Refining a nanobody against a fungal glutaredoxin domain

The target is a glutaredoxin domain-containing protein from the fungal group Leotiomyceta, and the binder is a 124-residue nanobody. All structures and binding outcomes here are computational predictions, not measurements.

Target sequence: MGSSLSTPKNDPQVEAHIQRLVAENPVIAFTKVTCPYCASTKLILKQKRVQHVCIDVDITSGGSALHHTLKQMTGQRTVPCIFINGQRIGGNSELRALKKSGELDKMLESVPRTADHVG

Starting nanobody: QVQLVESGGGLVQAGGSLKVSCAASGRSLSNFFLAWFRQAPGKEREFVSGINDKGSTYYADSVKGRFTISRDNTKNTVSLQMDSLKPEDTAVYYCAAALSEFVTSFDAETFLYWGQGTQVTVSS

Predicted complex (target, then binder):
Amino acid sequence: MGSSLSTPKNDPQVEAHIQRLVAENPVIAFTKVTCPYCASTKLILKQKRVQHVCIDVDITSGGSALHHTLKQMTGQRTVPCIFINGQRIGGNSELRALKKSGELDKMLESVPRTADHVG
Amino acid sequence: QVQLVESGGGLVQAGGSLKVSCAASGRSLSNFFLAWFRQAPGKEREFVSGINDKGSTYYADSVKGRFTISRDNTKNTVSLQMDSLKPEDTAVYYCAAALSEFVTSFDAETFLYWGQGTQVTVSS
């Protein structure tokens, strides 16, 4: 066999974990604490008062492997990487465009509202 | 909480037709790859047919030309029309779903949600 590209080999357990996270959390973003665009994304989601999860891959245990696998699964190299109802929205600029057009509110209609929830 | 419920199974003579359907509840599956698997006695569960979120269809070689998969996102359903049935099509048929964003293979491990199955029996 000739030289293989150093093709990223996804760990099946990490792939399954990512799919479960996205499928079971109607709003989830993969973020970094050091990223200003991620901060903007977090603020937008908080202001919409919907239940959501943000996974900070730069400080979460196993976050490097998670982010590496997410890049391979999605083709998106950048954070934030945002999913709503299992669909990848993209990053902060895409989220902001959906907010401006009113489409974000429509996508969030089915998402449970934030109560006095401390997670 | 996603639930998948199959229906439409039964006993049919060889050469006959049968339609199985799967209704999803708990959320819209419009962004999901929807699939049918089957498991015959003593065999491993095998992929039969799938349909992605854009309507593209996939079939195992053993059923091509005889089975037709379709989906209806407004009813949150996927169906499998099975024509020219053969005794070797006898199996429990399972509905399965995975996020289309993440489908890279038709292995059973790729799929998150599964129904309880519906029996299809083809008599000779």

Residues are numbered sequentially along each chain, not by an antibody scheme. The starting design sits against a target helix carrying Gln19, Arg20, Val22 and Ala23, and holds it mainly through CDR3. The nanobody's Leu99, Phe102, Leu112 and Tyr113 lay their side chains along this helix, while the backbones of Leu99 and Thr110 hydrogen-bond to target Gln19. Its Glu101 forms a salt bridge with target Arg88, and Arg27 reaches in from CDR1.

Each step makes a few changes to the template, the best design so far, and is judged against it. Changes are always in the nanobody, and the residues they contact belong to the target.

Step 1. Arg27→His + Leu112→Trp. Arg27 hydrogen-bonds to the backbone of target Ala23, and Leu112 rests on Gln19 and Arg20. The variant ranks far lower, and no reliable binding pose emerges. Histidine may be too short to make arginine's bond, or tryptophan too bulky to lie against the helix; the pair cannot be separated.

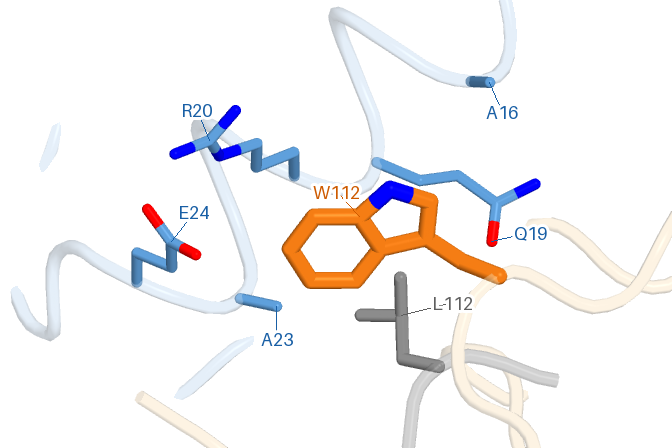
Leu112→Trp near target Gln19, Arg20 and Ala23, with the old side chain gray, the new one orange and target residues blue. Here and below, any dashes link polar atoms that lie close in one sampled model; the text counts only contacts that most of the models share.

Step 2. Phe102→Trp + Thr110→Tyr. Phe102 occupies a largely hydrophobic patch formed by target Gln19, Val22, Met73 and Phe83, and Thr110 bonds to Gln19 through its backbone. Predicted affinity is much lower, with the nanobody's placement now uncertain. Both changes add bulk around Gln19, so crowding is a plausible cause.

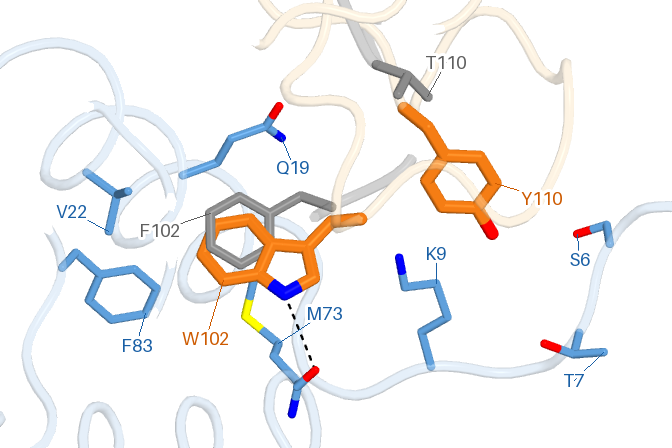
Phe102→Trp + Thr110→Tyr, with target Gln19, Val22, Met73 and Phe83.

Step 3. Thr110→Ser + Leu112→Ile. These positions supply a backbone bond to target Gln19 and side-chain contact with Gln19 and Arg20, respectively. The pair is expected to enhance affinity, and the variant becomes the template. Ser110 keeps the bond, which needs no particular side chain. Ile112 retains both contacts, adds Ala16 and makes a backbone hydrogen bond to Arg20 in this model. Branching closer to the backbone may suit the helix surface, though serine could share the credit.

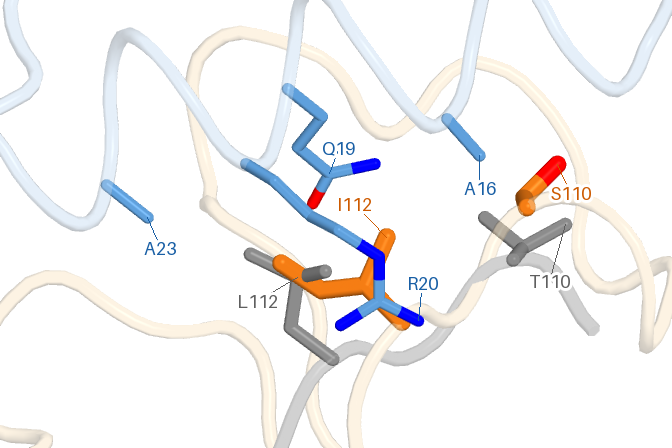
Leu112→Ile + Thr110→Ser beside target Ala16, Gln19, Arg20 and Ala23.

Step 4. Glu101→Ser + Phe102→Leu + Ile112→Gln. Glu101 pairs with target Arg88, Phe102 fills the hydrophobic patch, and Ile112 covers Ala16, Gln19 and Arg20. By the score this design is far inferior, and its pose cannot be trusted. Serine gives up the charge that complements Arg88, while glutamine puts a polar group where a hydrophobic one lay. Either could be costly, and leucine's own effect is hidden.

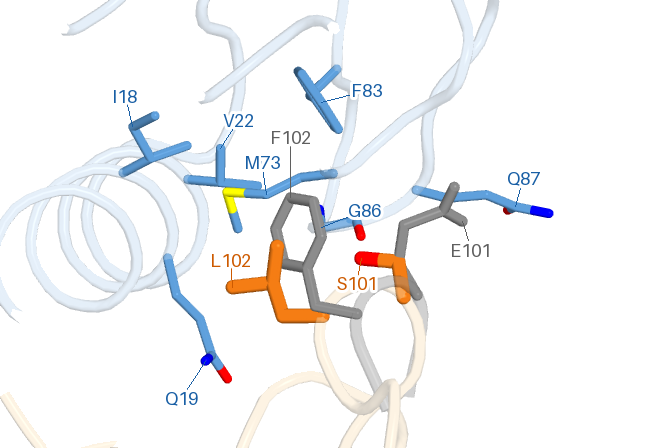
Phe102→Leu + Glu101→Ser, overlaid on the template's pose, with target Val22, Met73, Phe83 and Gln87.

Step 5. Phe102→Leu + Asp107→Glu. Phe102 touches target Gln19, Val22, Met73 and Phe83, whereas Asp107 has no lasting partner. The result ranks higher and takes over as the template. Leu102 reaches the same four residues, and Glu107 still makes no steady contact. Elsewhere, the nanobody's Thr104 gains a hydrogen bond to Glu15 and contact with Met73, and Glu109 meets Pro12, although Leu99 loses side-chain contact with Gln19. The smaller leucine may let the loop settle more closely, and it is unlikely to explain step 4 by itself.

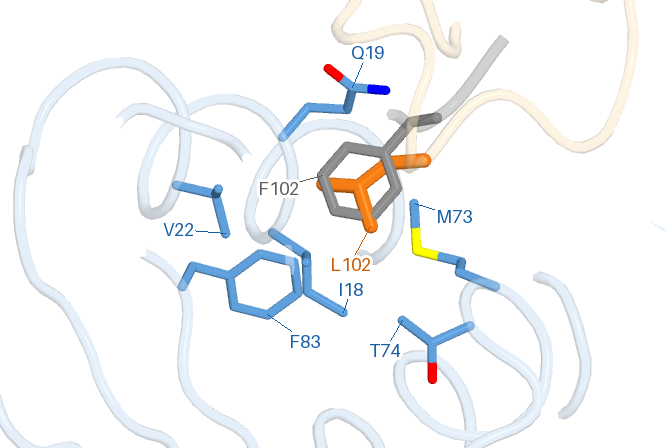
Phe102→Leu among target Ile18, Gln19, Val22, Met73 and Phe83.

Step 6. Asp53→Asn + Ile112→Leu. Asp53, in CDR2, has no regular contact with the target, while Ile112 spans Ala16, Gln19 and Arg20. Together the changes are expected to hurt. Asn53 also stays out of contact, and Leu112 no longer reaches Ala16. The nanobody's Leu99 regains Gln19 and its Leu102 adds Ile18, but these gains apparently do not compensate. Read alongside step 3, this suggests that isoleucine fits position 112 better.

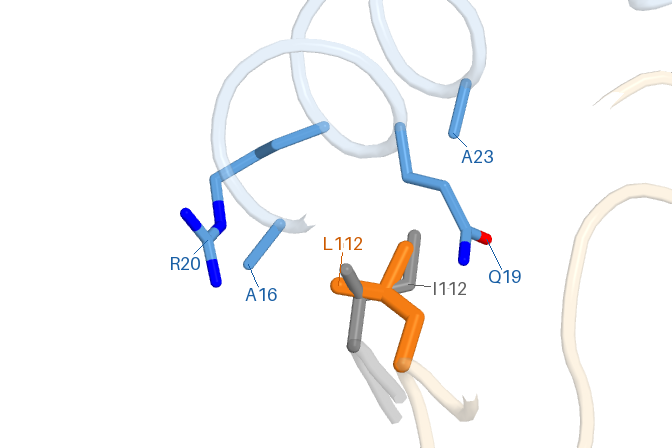
Ile112→Leu against target Ala16, Gln19, Arg20 and Ala23.

Step 7. Leu99→Ile + Glu109→Asp. Leu99 bonds to target Gln19 through its backbone and lies against Val22, Ala23 and Gly86; Glu109 touches Pro12. Predicted affinity is about the same, so the template stays. Ile99 keeps everything except Gly86, and the shorter Asp109 only grazes Pro12, Gln13 and Ala16. Both changes preserve the side chain's chemistry, which may be why the small losses are tolerated.

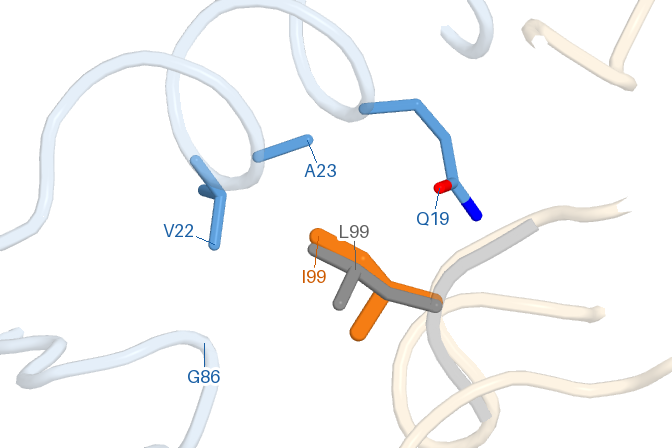
Leu99→Ile with target Gln19, Val22, Ala23 and Gly86.

Step 8. Glu109→Lys + Tyr113→Gln. Glu109 leans on target Pro12, and in this template Tyr113 just brushes Ala23 and Glu24. The variant ranks far lower. Lys109 still touches Pro12, while Gln113 has no consistent contact. These modest differences do not explain so large a drop, though reversing the charge or removing the aromatic ring might disturb the loop.

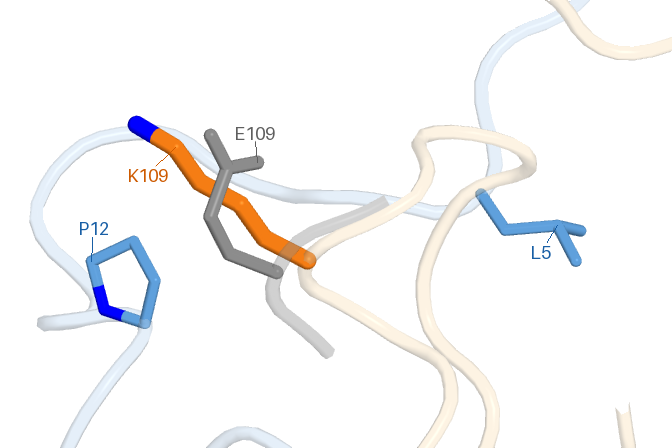
Glu109→Lys near target Leu5 and Pro12.

Step 9. Ala98→Thr + Ile112→His. Ala98 has only slight contact with target Gln19, and Ile112 lies along Ala16, Gln19 and Arg20. This combination is expected to reduce affinity sharply, and it leaves the binding mode unresolved. Histidine's flat, polar ring may be a poor substitute for isoleucine, and threonine may crowd the base of CDR3.

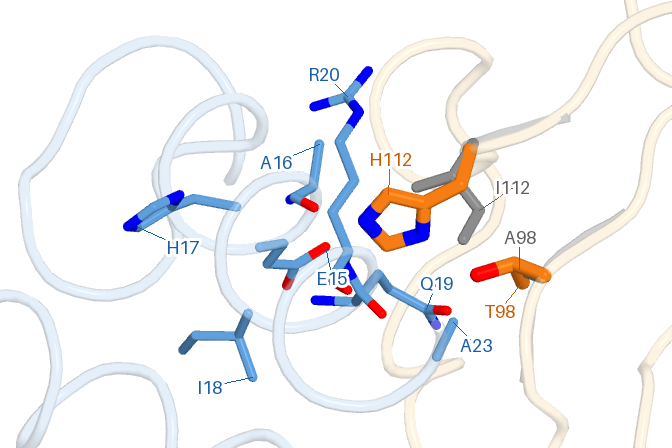
Ile112→His + Ala98→Thr, overlaid on the template's pose, with target Ala16, Gln19, Arg20 and Ala23.

Step 10. Leu102→Phe + Ile112→Leu. Leu102 sits in the patch around target Val22, Met73 and Phe83, and Ile112 covers Ala16, Gln19 and Arg20. With both starting residues restored, predicted affinity is lower. Phe102 touches the same residues as leucine, Leu112 again misses Ala16, and Leu99 recovers Gln19. The contacts that the nanobody's Thr104 and Glu109 gained in step 5 disappear. They survived Leu112 in step 6, so they probably depend on leucine at 102.

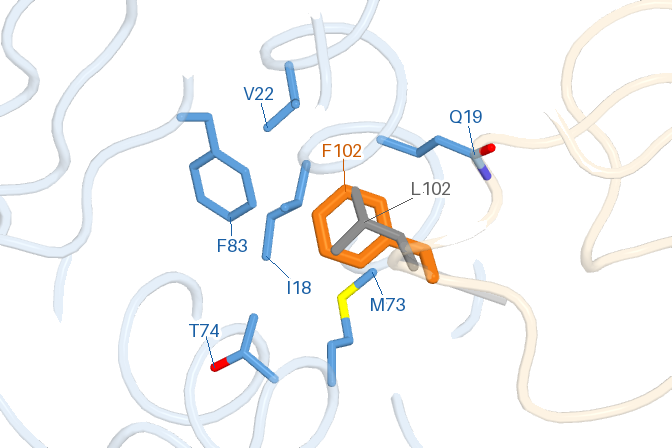
Leu102→Phe among target Gln19, Val22, Met73 and Phe83.

Step 11. Asn31→Leu + Leu102→Tyr + Tyr113→Arg. In the template, Asn31 of CDR1 hydrogen-bonds to the backbone of target Asn85, Leu102 fills the hydrophobic patch, and Tyr113 skims Ala23 and Glu24. The design is markedly inferior by the score, with no dependable model of the complex. Leucine's side chain cannot make asparagine's bond, tyrosine brings bulk and a hydroxyl into the patch, and arginine adds a charge. Any of them could contribute.

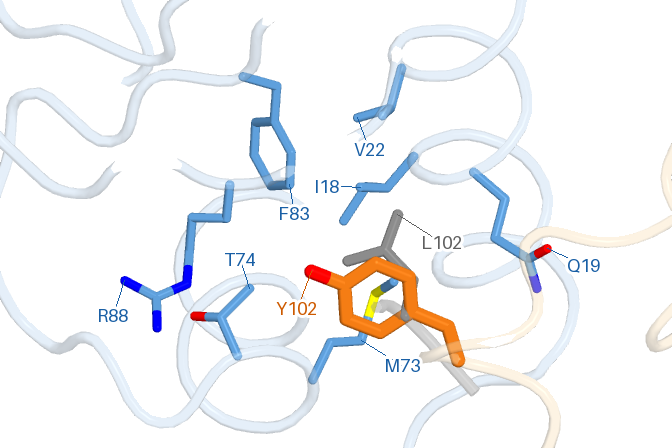
Leu102→Tyr with target Gln19, Val22, Met73, Phe83 and Arg88.

Step 12. Asn31→His + Glu109→Phe. The old residues contact the backbone of target Asn85 and the ring of Pro12, respectively. Predicted affinity is far lower, and the nanobody finds no convincing position. Histidine can hydrogen-bond, but perhaps not with asparagine's geometry. Phenylalanine could in principle stack on proline, yet this pair shows no sign of such a benefit.

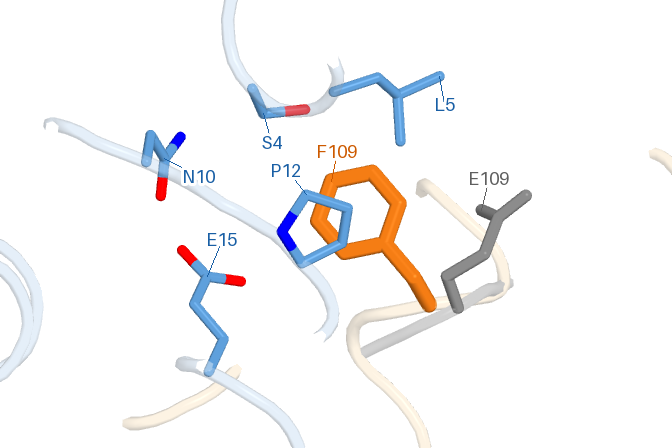
Glu109→Phe, overlaid on the template's pose, near target Leu5, Pro12 and Glu15.

Step 13. Leu99→Tyr + Ile112→Leu. Leu99 lies between target Val22, Ala23 and Gly86, with its backbone bonded to Gln19, and Ile112 rests on Ala16, Gln19 and Arg20. The changes are expected to hurt badly, and the pose becomes doubtful. Leu112 cost less and preserved the pose in steps 6 and 10, so suspicion falls on Tyr99. A space that accepts leucine or isoleucine may be too tight for its ring.

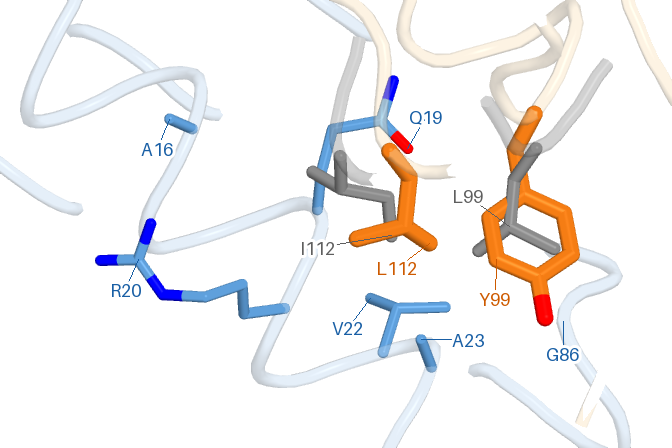
Leu99→Tyr + Ile112→Leu with target Ala16, Gln19, Val22, Ala23 and Gly86.

Step 14. Asp53→Asn + Glu101→Asp + Phe106→Leu. Neither Asp53 nor Phe106 holds a steady contact, and Glu101 by now only grazes target Met73, Gly86, Gln87 and Arg88. This design is superior by the score and becomes the template. The pose shifts: Asp101 lies against Arg88 and hydrogen-bonds to its backbone, while Leu106 meets Met1 and Leu5 at the target's N-terminus. The nanobody's Leu99 regains Gln19, and Tyr113 settles on Ala23. Asn53 remains out of contact, so the gain probably comes from the shorter acid suiting the target's strand, the new hydrophobic contact, or both.

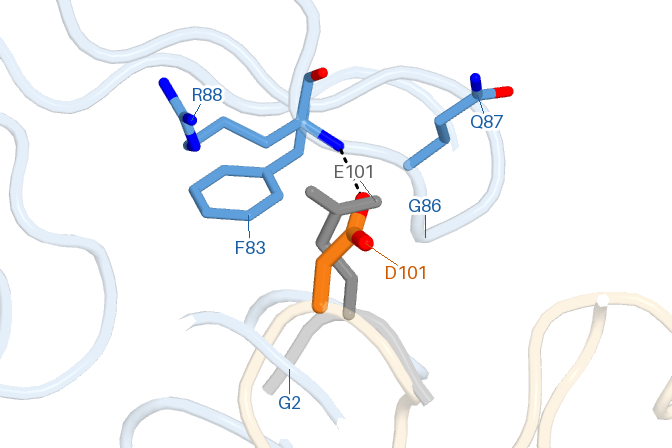
Glu101→Asp beside target Phe83, Gly86, Gln87 and Arg88.

Step 15. Leu99→Tyr + Ser105→Tyr + Glu107→Gln. Leu99 contacts target Gln19, Val22, Ala23 and Gly86, Ser105 lightly touches Leu5, and Glu107 has no stable partner. The variant ranks much lower and yields no credible pose. Tyr99 is common to this step and step 13, which strengthens the case for crowding there, although the other changes may add to the loss.

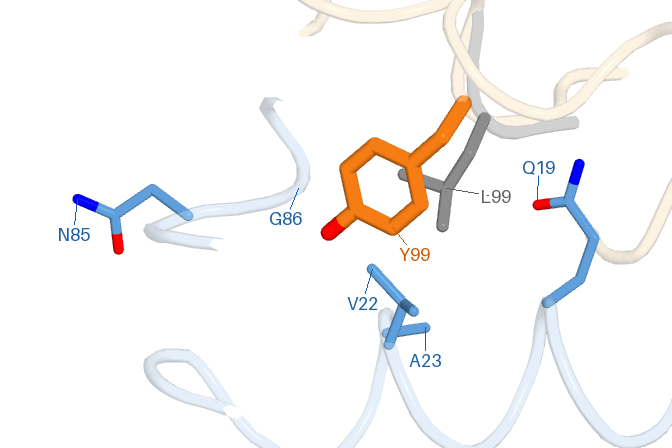
Leu99→Tyr with target Gln19, Val22, Ala23, Asn85 and Gly86.

Step 16. Glu109→Trp + Ile112→Met. Glu109 sits on target Pro12, and Ile112 on Ala16, Gln19 and Arg20 farther along the helix. The pair is expected to reduce affinity greatly, and the interface cannot be modelled with confidence. Tryptophan echoes the aromatic substitution of step 12, while flexible methionine may lack the compact shape that suits position 112.

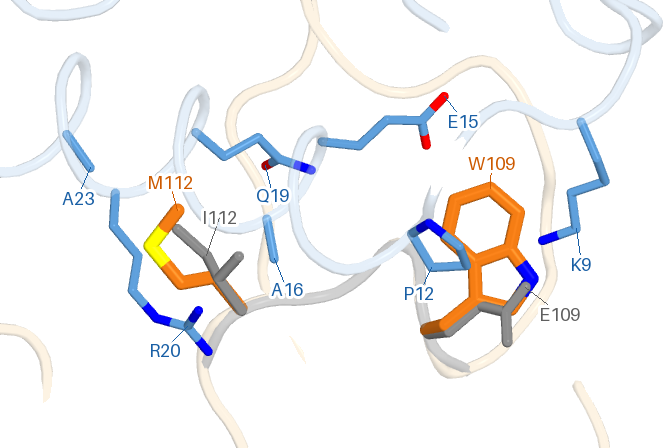
Glu109→Trp + Ile112→Met, overlaid on the template's pose, with target Pro12, Ala16, Gln19 and Arg20.

The best design is the template from step 14, which ranks far higher than the start and has a confidently predicted interface. It carries Asp53→Asn + Glu101→Asp + Phe102→Leu + Phe106→Leu + Asp107→Glu + Thr110→Ser + Leu112→Ile.

Final nanobody: QVQLVESGGGLVQAGGSLKVSCAASGRSLSNFFLAWFRQAPGKEREFVSGINNKGSTYYADSVKGRFTISRDNTKNTVSLQMDSLKPEDTAVYYCAAALSDLVTSLEAESFIYWGQGTQVTVSS

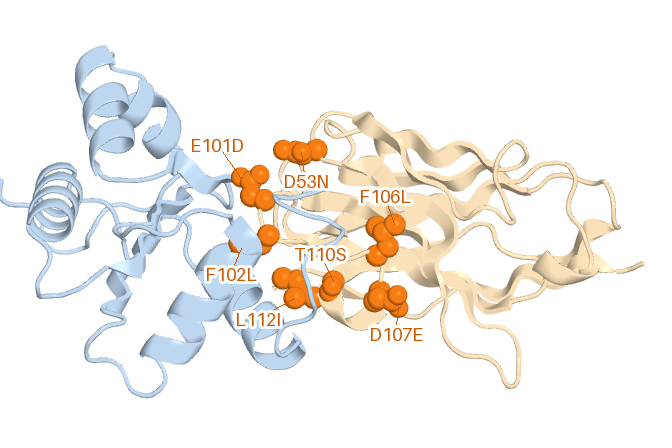
The whole final complex, with the target pale blue, the nanobody pale orange and side chains that differ from the start as orange spheres.

Against this target, the predictions favor compact aliphatic side chains along the helix centered on Gln19. In the nanobody, that means leucine or isoleucine at 99 against target Val22 and Ala23, leucine at 102 against Val22, Met73 and Phe83, and isoleucine at 112 across Ala16, Gln19 and Arg20. The backbones of nanobody residues 99 and 110 hydrogen-bond to target Gln19, and a small serine serves at 110.

Around this core, the favored design places Asp101 by target Arg88, Thr104 by Glu15, Leu106 by Met1 and Leu5, an acidic residue 109 by Pro12, and Tyr113 on Ala23. It also keeps Arg27 and Asn31, whose polar side chains bond to the target's backbone.

The predictions argue most against added bulk: every variant introducing tryptophan or tyrosine ranks far lower, as does every one with a polar side chain at 112. Because changes always came in groups, these repeated patterns are firmer guides than the verdict on any single residue.